Nanobody replacements against streptococcal PAI 1

Target sequence: MCYKNFKMHEEYIAGFLKVNWGSAQTERELEDAFEIQRLYVLQKFQGFGLGKQLFEFALELATKNSFSWAWLGVWEHNTKAQAFYNRYGFEKFSQHHFMVGQKVDTDWLLRKKLR

Starting nanobody: QVQLQESGGGLVAAGGSLRLSCAASGNLPIDSVLGWYRQAPGKERELVASIAINGLAYYADSVKGRFTISRDNAKNTVYLAMASLKPEDTAVYYCAAGEQRYDSPRLREGGGVDYWGQGTQVTVSS

Predicted complex (target, then binder):
Amino acid sequence: MCYKNFKMHEEYIAGFLKVNWGSAQTERELEDAFEIQRLYVLQKFQGFGLGKQLFEFALELATKNSFSWAWLGVWEHNTKAQAFYNRYGFEKFSQHHFMVGQKVDTDWLLRKKLR
Amino acid sequence: QVQLQESGGGLVAAGGSLRLSCAASGNLPIDSVLGWYRQAPGKERELVASIAINGLAYYADSVKGRFTISRDNAKNTVYLAMASLKPEDTAVYYCAAGEQRYDSPRLREGGGVDYWGQGTQVTVSS
């Protein structure tokens, strides 16, 4: 899903949201769950609340479709995003390690109970 | 087809500066992570810096405080400003692009890098 900003008959993409459920999820650790896989706002459009709007839209969609959980992955060092998600009641419940050459890269998995 | 074109490499004295540029052409996905790898003779290719579309950046420890990555999303161009260059920075520098996983700005090898540039030589003399 893409958020579009329109100017003078041109379409501009200001942000990006991708959500998954069922077998489309990138991890299957939770039952009856809704994954928020990608949420981006272009730097020049940051500060206008678009990230919050996209995120709240995703949560509304998960709630309206009666999922028990919403979950997402976040890079272990992205403390700004972690703080944002924590304010919405997301808490770490797992992690996933990736090998990149000889180095380990770690993503935290965060979840929020919806019902 | 996506192509990555590097420029800005060359010979520079230790303590000097260079600015690398990499322009992406073709249908590069808008949410791609862009970045720079380098490979010195006899060494493994290593991630130097990468940047996500939202401006979040990763730097290798060896370059933190000396290198700055930035991107111009309208031009699909990534820049690496290199300052306080040392002889150990001598390498071929490769522009790279790949799919962002979660919100990580770190470009990942293997299944995570989809496109590579041809490379540009940076040589730092003592």

The target is protease synthase and sporulation negative regulatory protein PAI 1 from Streptococcus mitis. The site is built mostly from strands, including the target stretches E35 to V41, W71 to W75 and H96 to L109, with T26 and E27 in a loop. It mixes aromatic and charged side chains.

All structures and binding effects here are predictions, and nothing has been measured. Numbering is sequential along each chain and follows no antibody scheme. Replacements are always in the nanobody, and each candidate is built from and compared with the parent, the best design so far. The starting nanobody has no reliable pose on the target.

The first candidate, I30V/S104F, alters CDR1 and CDR3 residues with no assignable contacts. It is a poorer predicted binder and is dropped. Its pose is also unresolved, so there is no structural explanation.

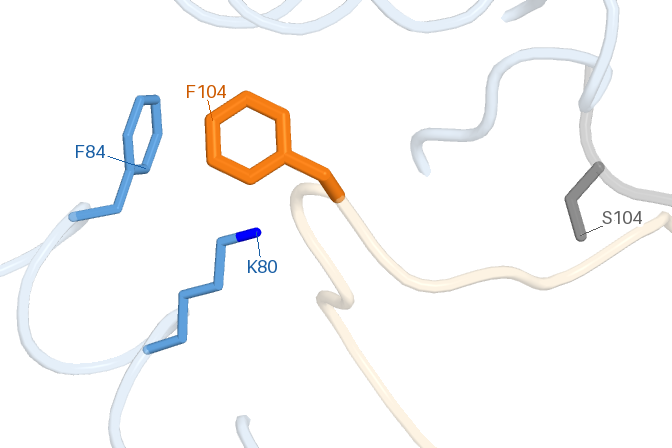
S104F near target K80 and F84, with the parent overlaid on the candidate's pose; old side chains are gray, new ones orange and target residues blue. Dashes in these pictures mark polar contacts in a single prediction; the text follows the consensus of the predictions, so the two can differ.

L56K/P105S/R106G changes one CDR2 and two CDR3 residues, again without known partners. The combination is computed to be unfavorable. The nanobody still finds no dependable placement, and the starting sequence remains the parent.

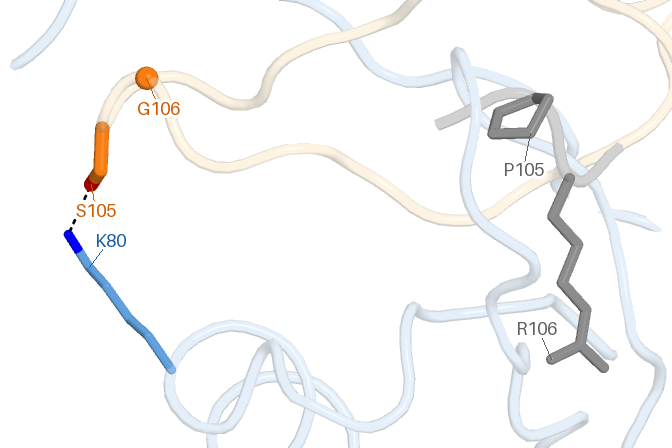
P105S and R106G near target K80, with the parent overlaid on the candidate's pose.

I53Y/E99R/Y102W is also made in CDR2 and CDR3 of the unplaced starting design. The modelled interface improves, and this becomes the parent. A defined pose appears: nanobody W102 packs against target E27, Q37, W71, G73, H96, F98, D107 and L109 and hydrogen-bonds to target E35. Nanobody Y53 rests on target L42, while nanobody R99 has no lasting partner. The indole, with its broad face and NH donor, plausibly anchors CDR3, although the three replacements are not separated.

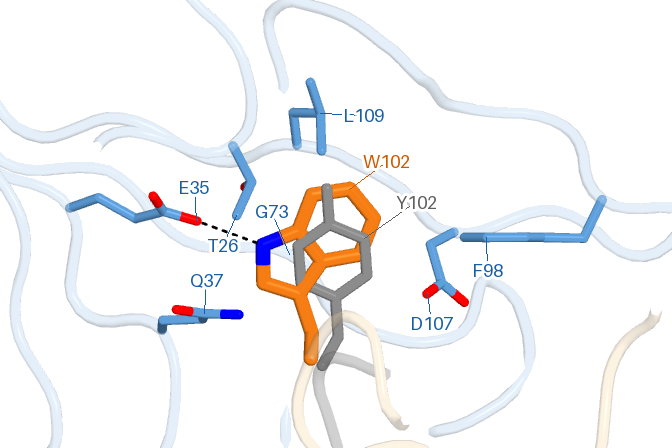
Y102W among target T26, E35, Q37, G73, F98, D107 and L109.

Q100N/E109S shortens two CDR3 side chains. Nanobody Q100 hydrogen-bonds to target Y40 and, through its backbone, to target R38, while nanobody E109 pairs backbone to backbone with target M99. The candidate is a much better predicted binder and is carried forward. Both backbone bonds survive, the Y40 bond goes, and the serine adds a bond to the backbone of target G101. Nanobody I30 and Y53 now reach target I13, and nanobody N54 reaches target Q46. Shorter CDR3 side chains may let the other loops settle closer.

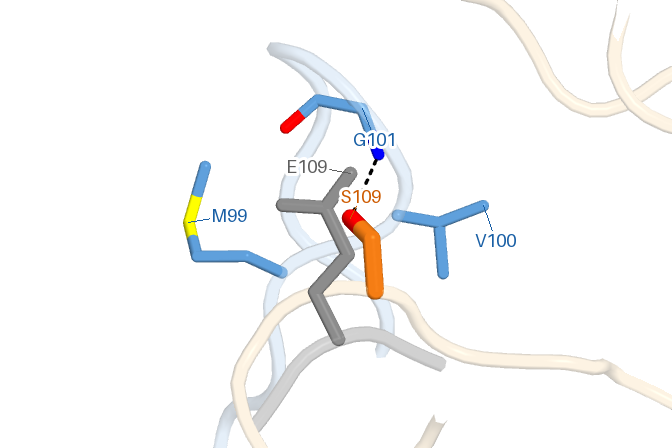
E109S beside target M99, V100 and G101.

In A57T/R108D, the CDR2 alanine has no regular contact, whereas the CDR3 arginine lies on target F98 and V100 and forms salt bridges with target D105 and D107. The result is far inferior by the score and is discarded. The threonine grazes target W75, and the aspartate keeps only target V100. Nanobody R101 also leaves target T26, and nanobody D103 leaves target R38. This wider loosening of CDR3 may matter more than the charge reversal itself.

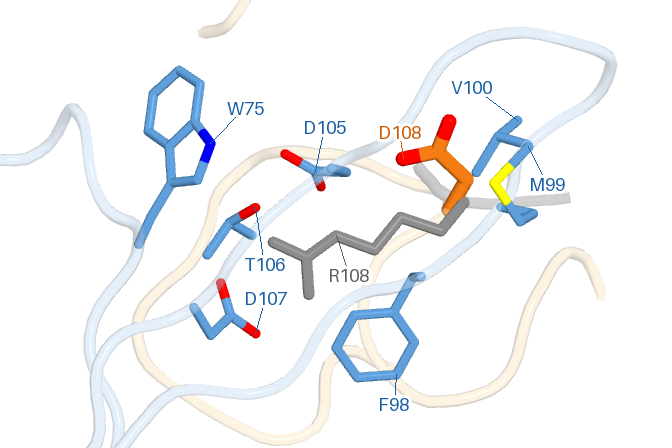
R108D with target W75, F98, V100, D105 and D107.

N100I/R101Q acts on neighboring CDR3 residues. The asparagine's backbone bonds to target R38. The arginine packs against target T26 and F98, forms a salt bridge with target E27, and hydrogen-bonds to target Q37, R38 and H96. The modelled interface deteriorates sharply, and the parent stays. No reliable pose remains. Losing the positive charge beside target E27 is a possible cause, as is crowding by the branched isoleucine.

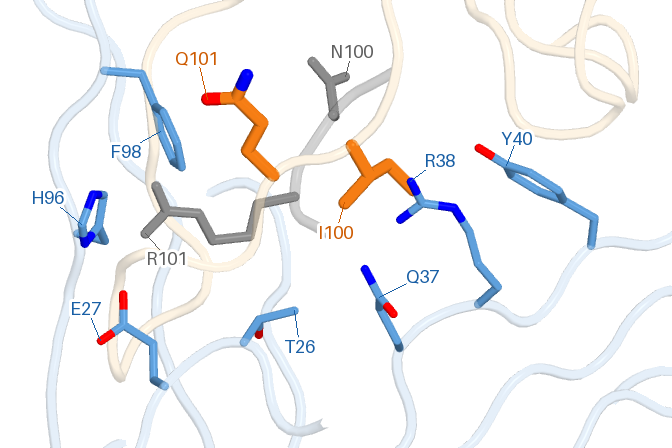
N100I and R101Q overlaid on the parent's pose near target T26, E27, Q37, R38 and H96.

P29F/R101K/R108D combines a CDR1 proline that has no steady partner with the two CDR3 arginines, which bridge to target E27 and to target D105 and D107. It is computed to be favorable and becomes the parent. The lysine retains target T26, the E27 salt bridge and the backbone bond to Q37. The phenylalanine makes no lasting contact, and the aspartate only brushes target F98. Elsewhere, nanobody L56 gains target W75 as nanobody R106 leaves it, nanobody Y58 gains target V100, and framework D61 bridges to target K103. The benefit may come from this repositioning, and the effect of R108D appears to depend on its context.

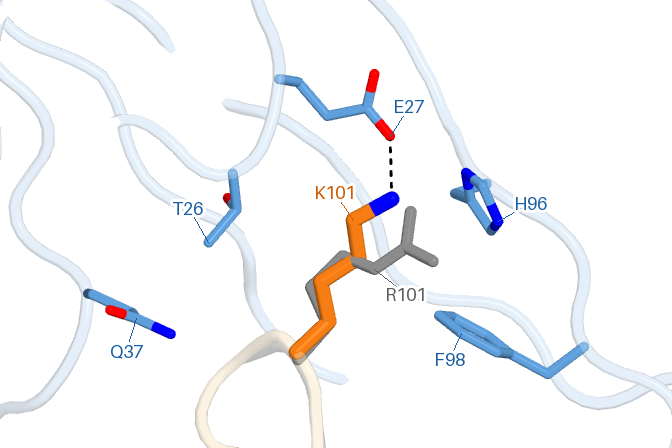
R101K with target T26, E27, Q37, H96 and F98.

N54D/A57T/G110R involves a CDR2 asparagine that packs against target Y40 and bonds through its backbone to target Q46, an alanine grazing target W75, and a CDR3 glycine with no regular contact. The candidate is a much poorer predicted binder and is set aside. The aspartate only skims target Y40 and Q43, the threonine still grazes target W75, and the arginine meets target M99. Nanobody I30 and Y53 lose target I13, nanobody A52 loses target Y40, and nanobody R99 approaches the like-charged target R38. A carboxylate may sit badly against the Y40 ring, unsettling CDR2.

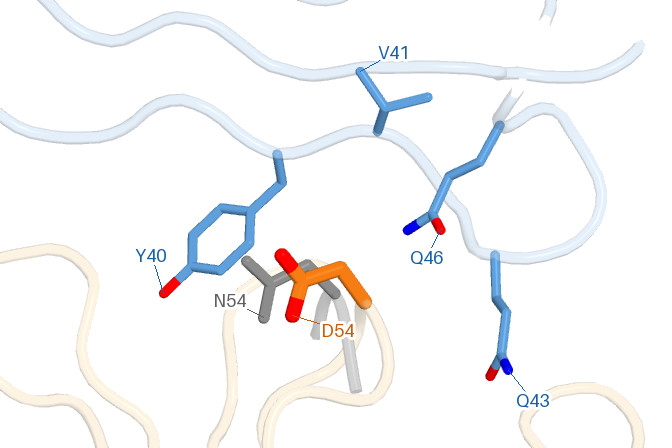
N54D near target Y40, V41, Q43 and Q46.

R99D/S109F changes a CDR3 arginine that just reaches target R38 and a serine that has no steady contact in this parent. The pair is computed to be strongly unfavorable and is not kept. The pose becomes uncertain. Such sparse contacts do not explain the loss, though either residue could help shape the loop.

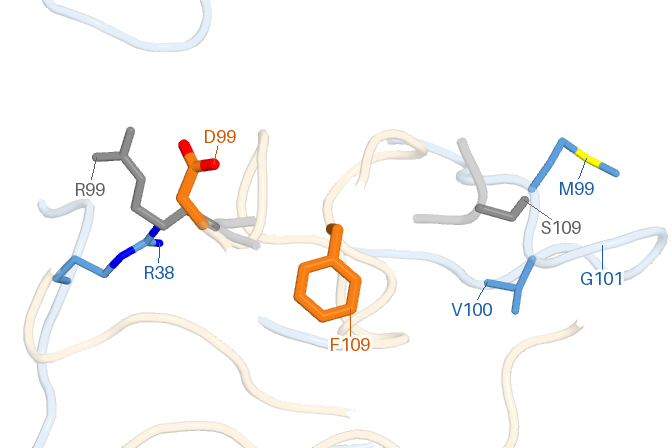
R99D and S109F overlaid on the parent's pose near target R38, M99, V100 and G101.

In D31S/Y53T, the CDR1 aspartate packs against target F16 and R38 and bridges to R38. The CDR2 tyrosine covers target Y40 and L42 and bonds to the backbone of target I13. The modelled interface deteriorates greatly, leaving the parent in place. Both smaller residues reach only target Y40, the serine marginally, and nanobody I30, A52 and N54 lose packing too. The pair probably removes both charge and reach that hold CDR1 and CDR2 down.

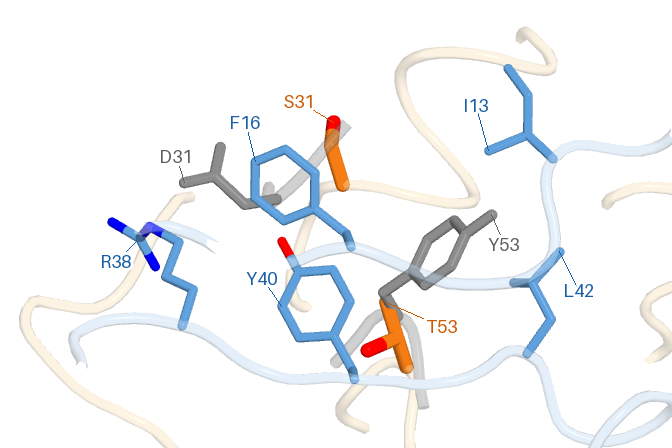
D31S and Y53T with target I13, F16, R38, Y40 and L42.

A57T/D103N/V113K alters the alanine beside target W75, a CDR3 valine with no regular partner, and a CDR3 aspartate that packs against target R38 and Y40, bridges to R38 and bonds to the backbone of L39. Predicted binding is essentially unchanged, and the parent is retained. The asparagine keeps target Y40 and bonds to the backbone of target Q37, while the threonine and lysine add nothing notable. The salt bridge seems dispensable here, perhaps because a polar residue of similar size fills the space and nanobody S109 regains its bond to target M99.

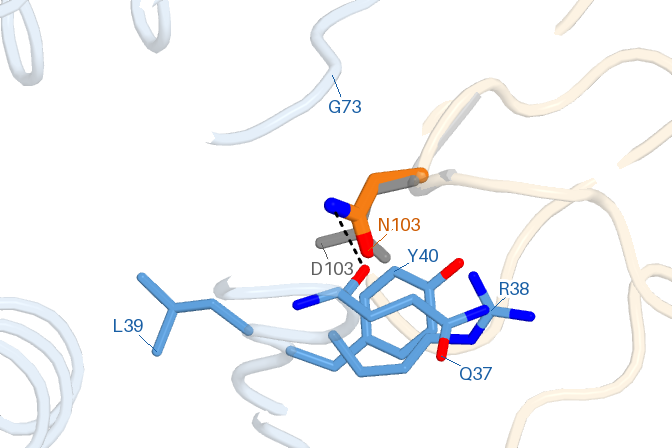
D103N beside target Q37, R38, L39, Y40 and G73.

L56W/D103R/P105R replaces that same aspartate, a CDR2 leucine on target W75 and N78, and a CDR3 proline also on W75. It is far inferior by the score and is dropped. No dependable pose is found. Larger residues may crowd target W75, and an arginine at nanobody position 103 could repel target R38.

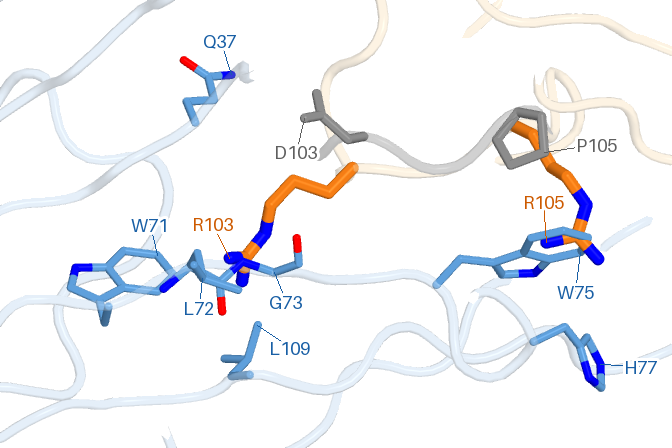
D103R and P105R overlaid on the parent's pose near target Q37, W71, G73, W75 and H77.

A52Y/Y53I shifts the aromatic ring along CDR2, where the alanine touches target Y40 and the tyrosine spans target I13, Y40 and L42. This is a far poorer predicted binder and is not adopted. The pose is no longer defined. Position 52 may lack room for a ring, and isoleucine, like threonine earlier, probably cannot reach the backbone of target I13.

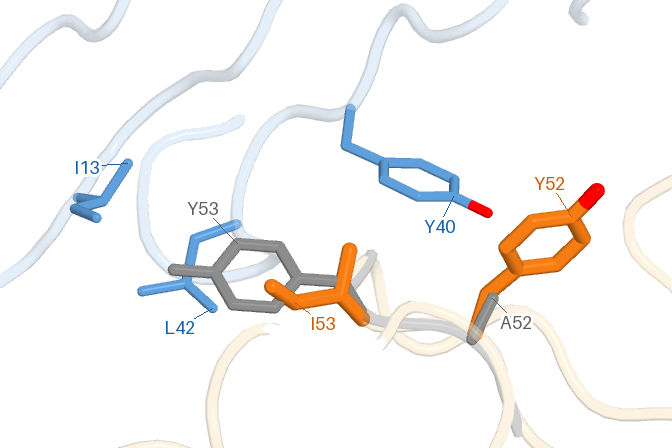
A52Y and Y53I overlaid on the parent's pose near target I13, Y40 and L42.

G110R/G112T gives side chains to two CDR3 glycines with no steady contacts. The effect is computed to be about neutral, so the parent stands. The arginine brushes target M99, the threonine finds no partner, and nanobody K101 loses its packing on target E27. These positions look peripheral. Since G110R and A57T each appear in a neutral candidate, N54D is the likeliest source of the earlier loss with N54D/A57T/G110R.

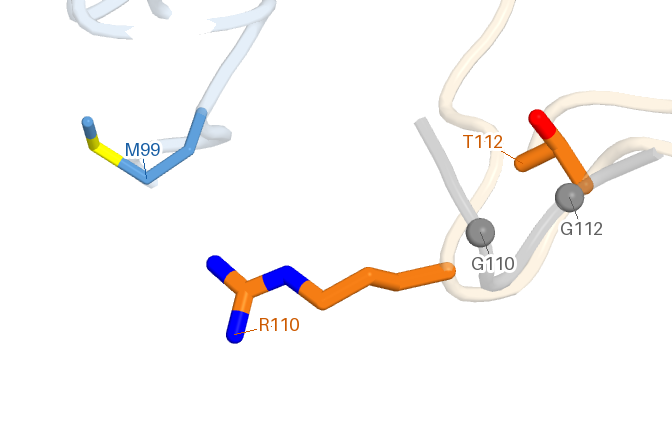
G110R and G112T with target M99.

S104G/P105H/D108E changes two CDR3 residues resting on target W75 and the aspartate at the edge of target F98. The modelled interface deteriorates severely, and the candidate is discarded. It has no reliable placement. Adding a glycine while removing a proline may leave the loop too flexible to present nanobody W102.

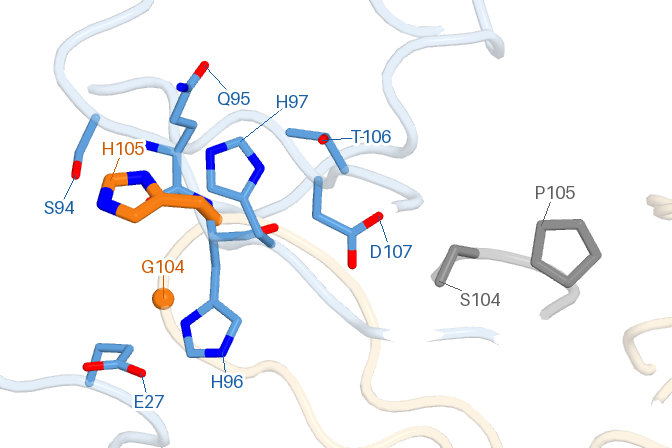
S104G and P105H overlaid on the parent's pose near target E27, H96, H97 and D107.

W102Y/D108R restores two starting residues in CDR3. The tryptophan fills the pocket around target W71, G73, H96, F98 and L109 and hydrogen-bonds to target T26, E35 and R38, while the aspartate skims target F98. The change is computed to be highly unfavorable and is not kept. The tyrosine retains much of the packing and bonds to target E27, but loses H96 and all three earlier bonds. The arginine recovers target D105 and D107 as nanobody R106 loses its bridge to D107. The arginines may compete for one acidic patch, and the smaller ring probably fits less well.

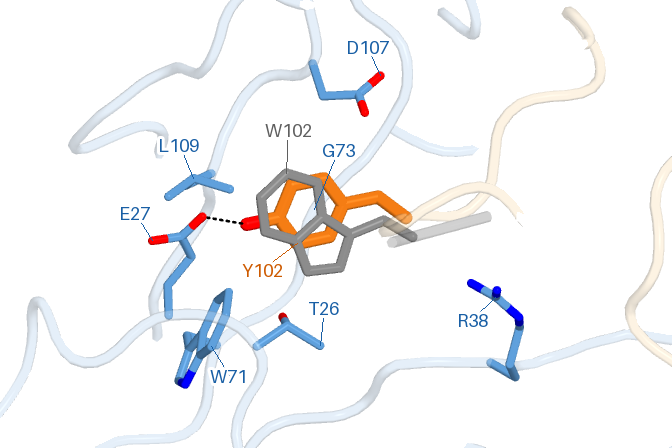
W102Y among target T26, E27, R38, W71, G73, D107 and L109.

L56F/W102Y pairs the same pocket replacement with a change to the CDR2 leucine on target W75 and N78. The candidate is greatly inferior by the score, and the parent remains. The phenylalanine holds no steady contact. The tyrosine again bonds to target E27 in place of T26 and E35, and loses both H96 and F98. Nanobody L47 and Y58 also leave target V100. Both replacements shed contacts, so either may contribute.

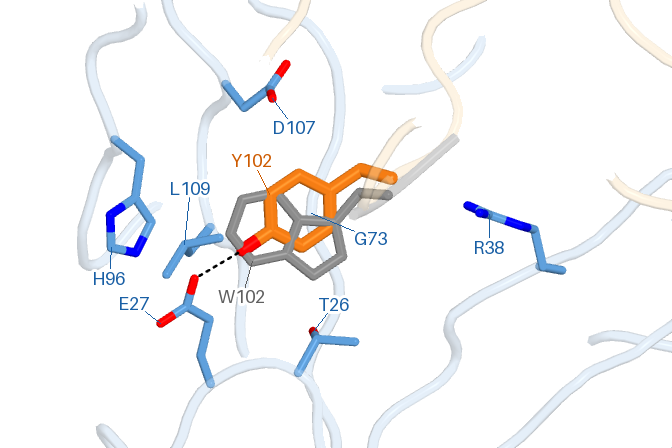
W102Y with target T26, E27, R38, G73, H96, D107 and L109.

K101R/W102Y/S109E changes the CDR3 lysine bridging to target E27, the pocket tryptophan and the serine with no lasting partner. It is a much poorer predicted binder and is set aside. The pose is unresolved. Nanobody R101 and E109 both occur in an earlier parent with a defined pose, which points toward the loss of tryptophan, although W102Y is never tested alone.

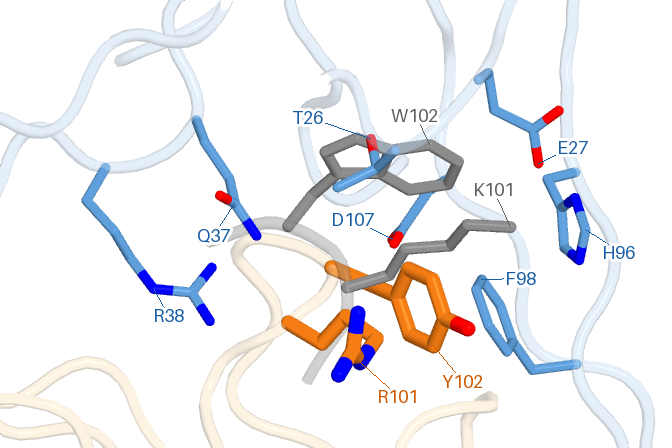
K101R and W102Y overlaid on the parent's pose near target T26, E27, Q37, R38, H96 and F98.

The best design overall is the parent reached with P29F/R101K/R108D. It carries P29F/I53Y/E99R/Q100N/R101K/Y102W/R108D/E109S relative to the start, has a confidently modelled interface, and is a far better predicted binder than the starting nanobody.

Final nanobody: QVQLQESGGGLVAAGGSLRLSCAASGNLFIDSVLGWYRQAPGKERELVASIAYNGLAYYADSVKGRFTISRDNAKNTVYLAMASLKPEDTAVYYCAAGRNKWDSPRLDSGGGVDYWGQGTQVTVSS

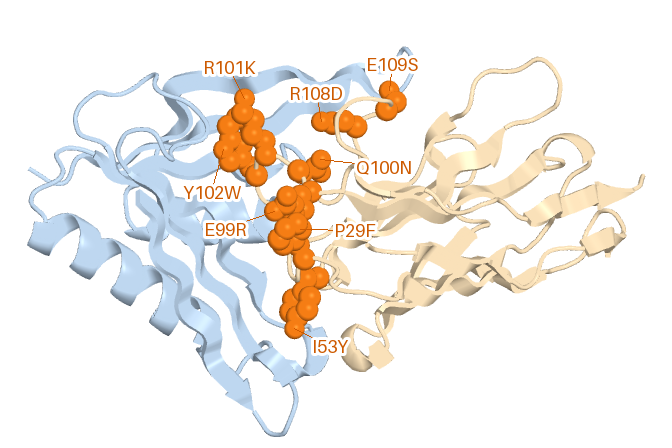
The final complex, with the target pale blue, the nanobody pale orange and side chains that differ from the start as orange spheres.

The predictions favor an interface centered on nanobody W102, whose large ring fills the pocket lined by target W71, G73, H96, F98 and L109 and which hydrogen-bonds to target T26 and E35. Around it, they favor a positive residue at nanobody position 101 facing target E27, asparagine at 100, and aspartate or asparagine at 103 beside target Y40. Nanobody S104, P105 and L56 cover target W75, and nanobody R106 serves the acidic target D105 and D107.

On the other side of the site, the models favor nanobody I30 against target F6, I13 and F16, nanobody D31 against target R38, and a small A52, aromatic Y53 and neutral N54 around target Y40. Nanobody positions 110, 112 and 113 appear more tolerant. The predictions argue against tyrosine at nanobody position 102, shorter side chains at 53, a negative charge at 54, a positive charge at 103, added bulk at 52 or 56, and removal of the proline at 105. Every candidate combines replacements, so each of these preferences is an inference.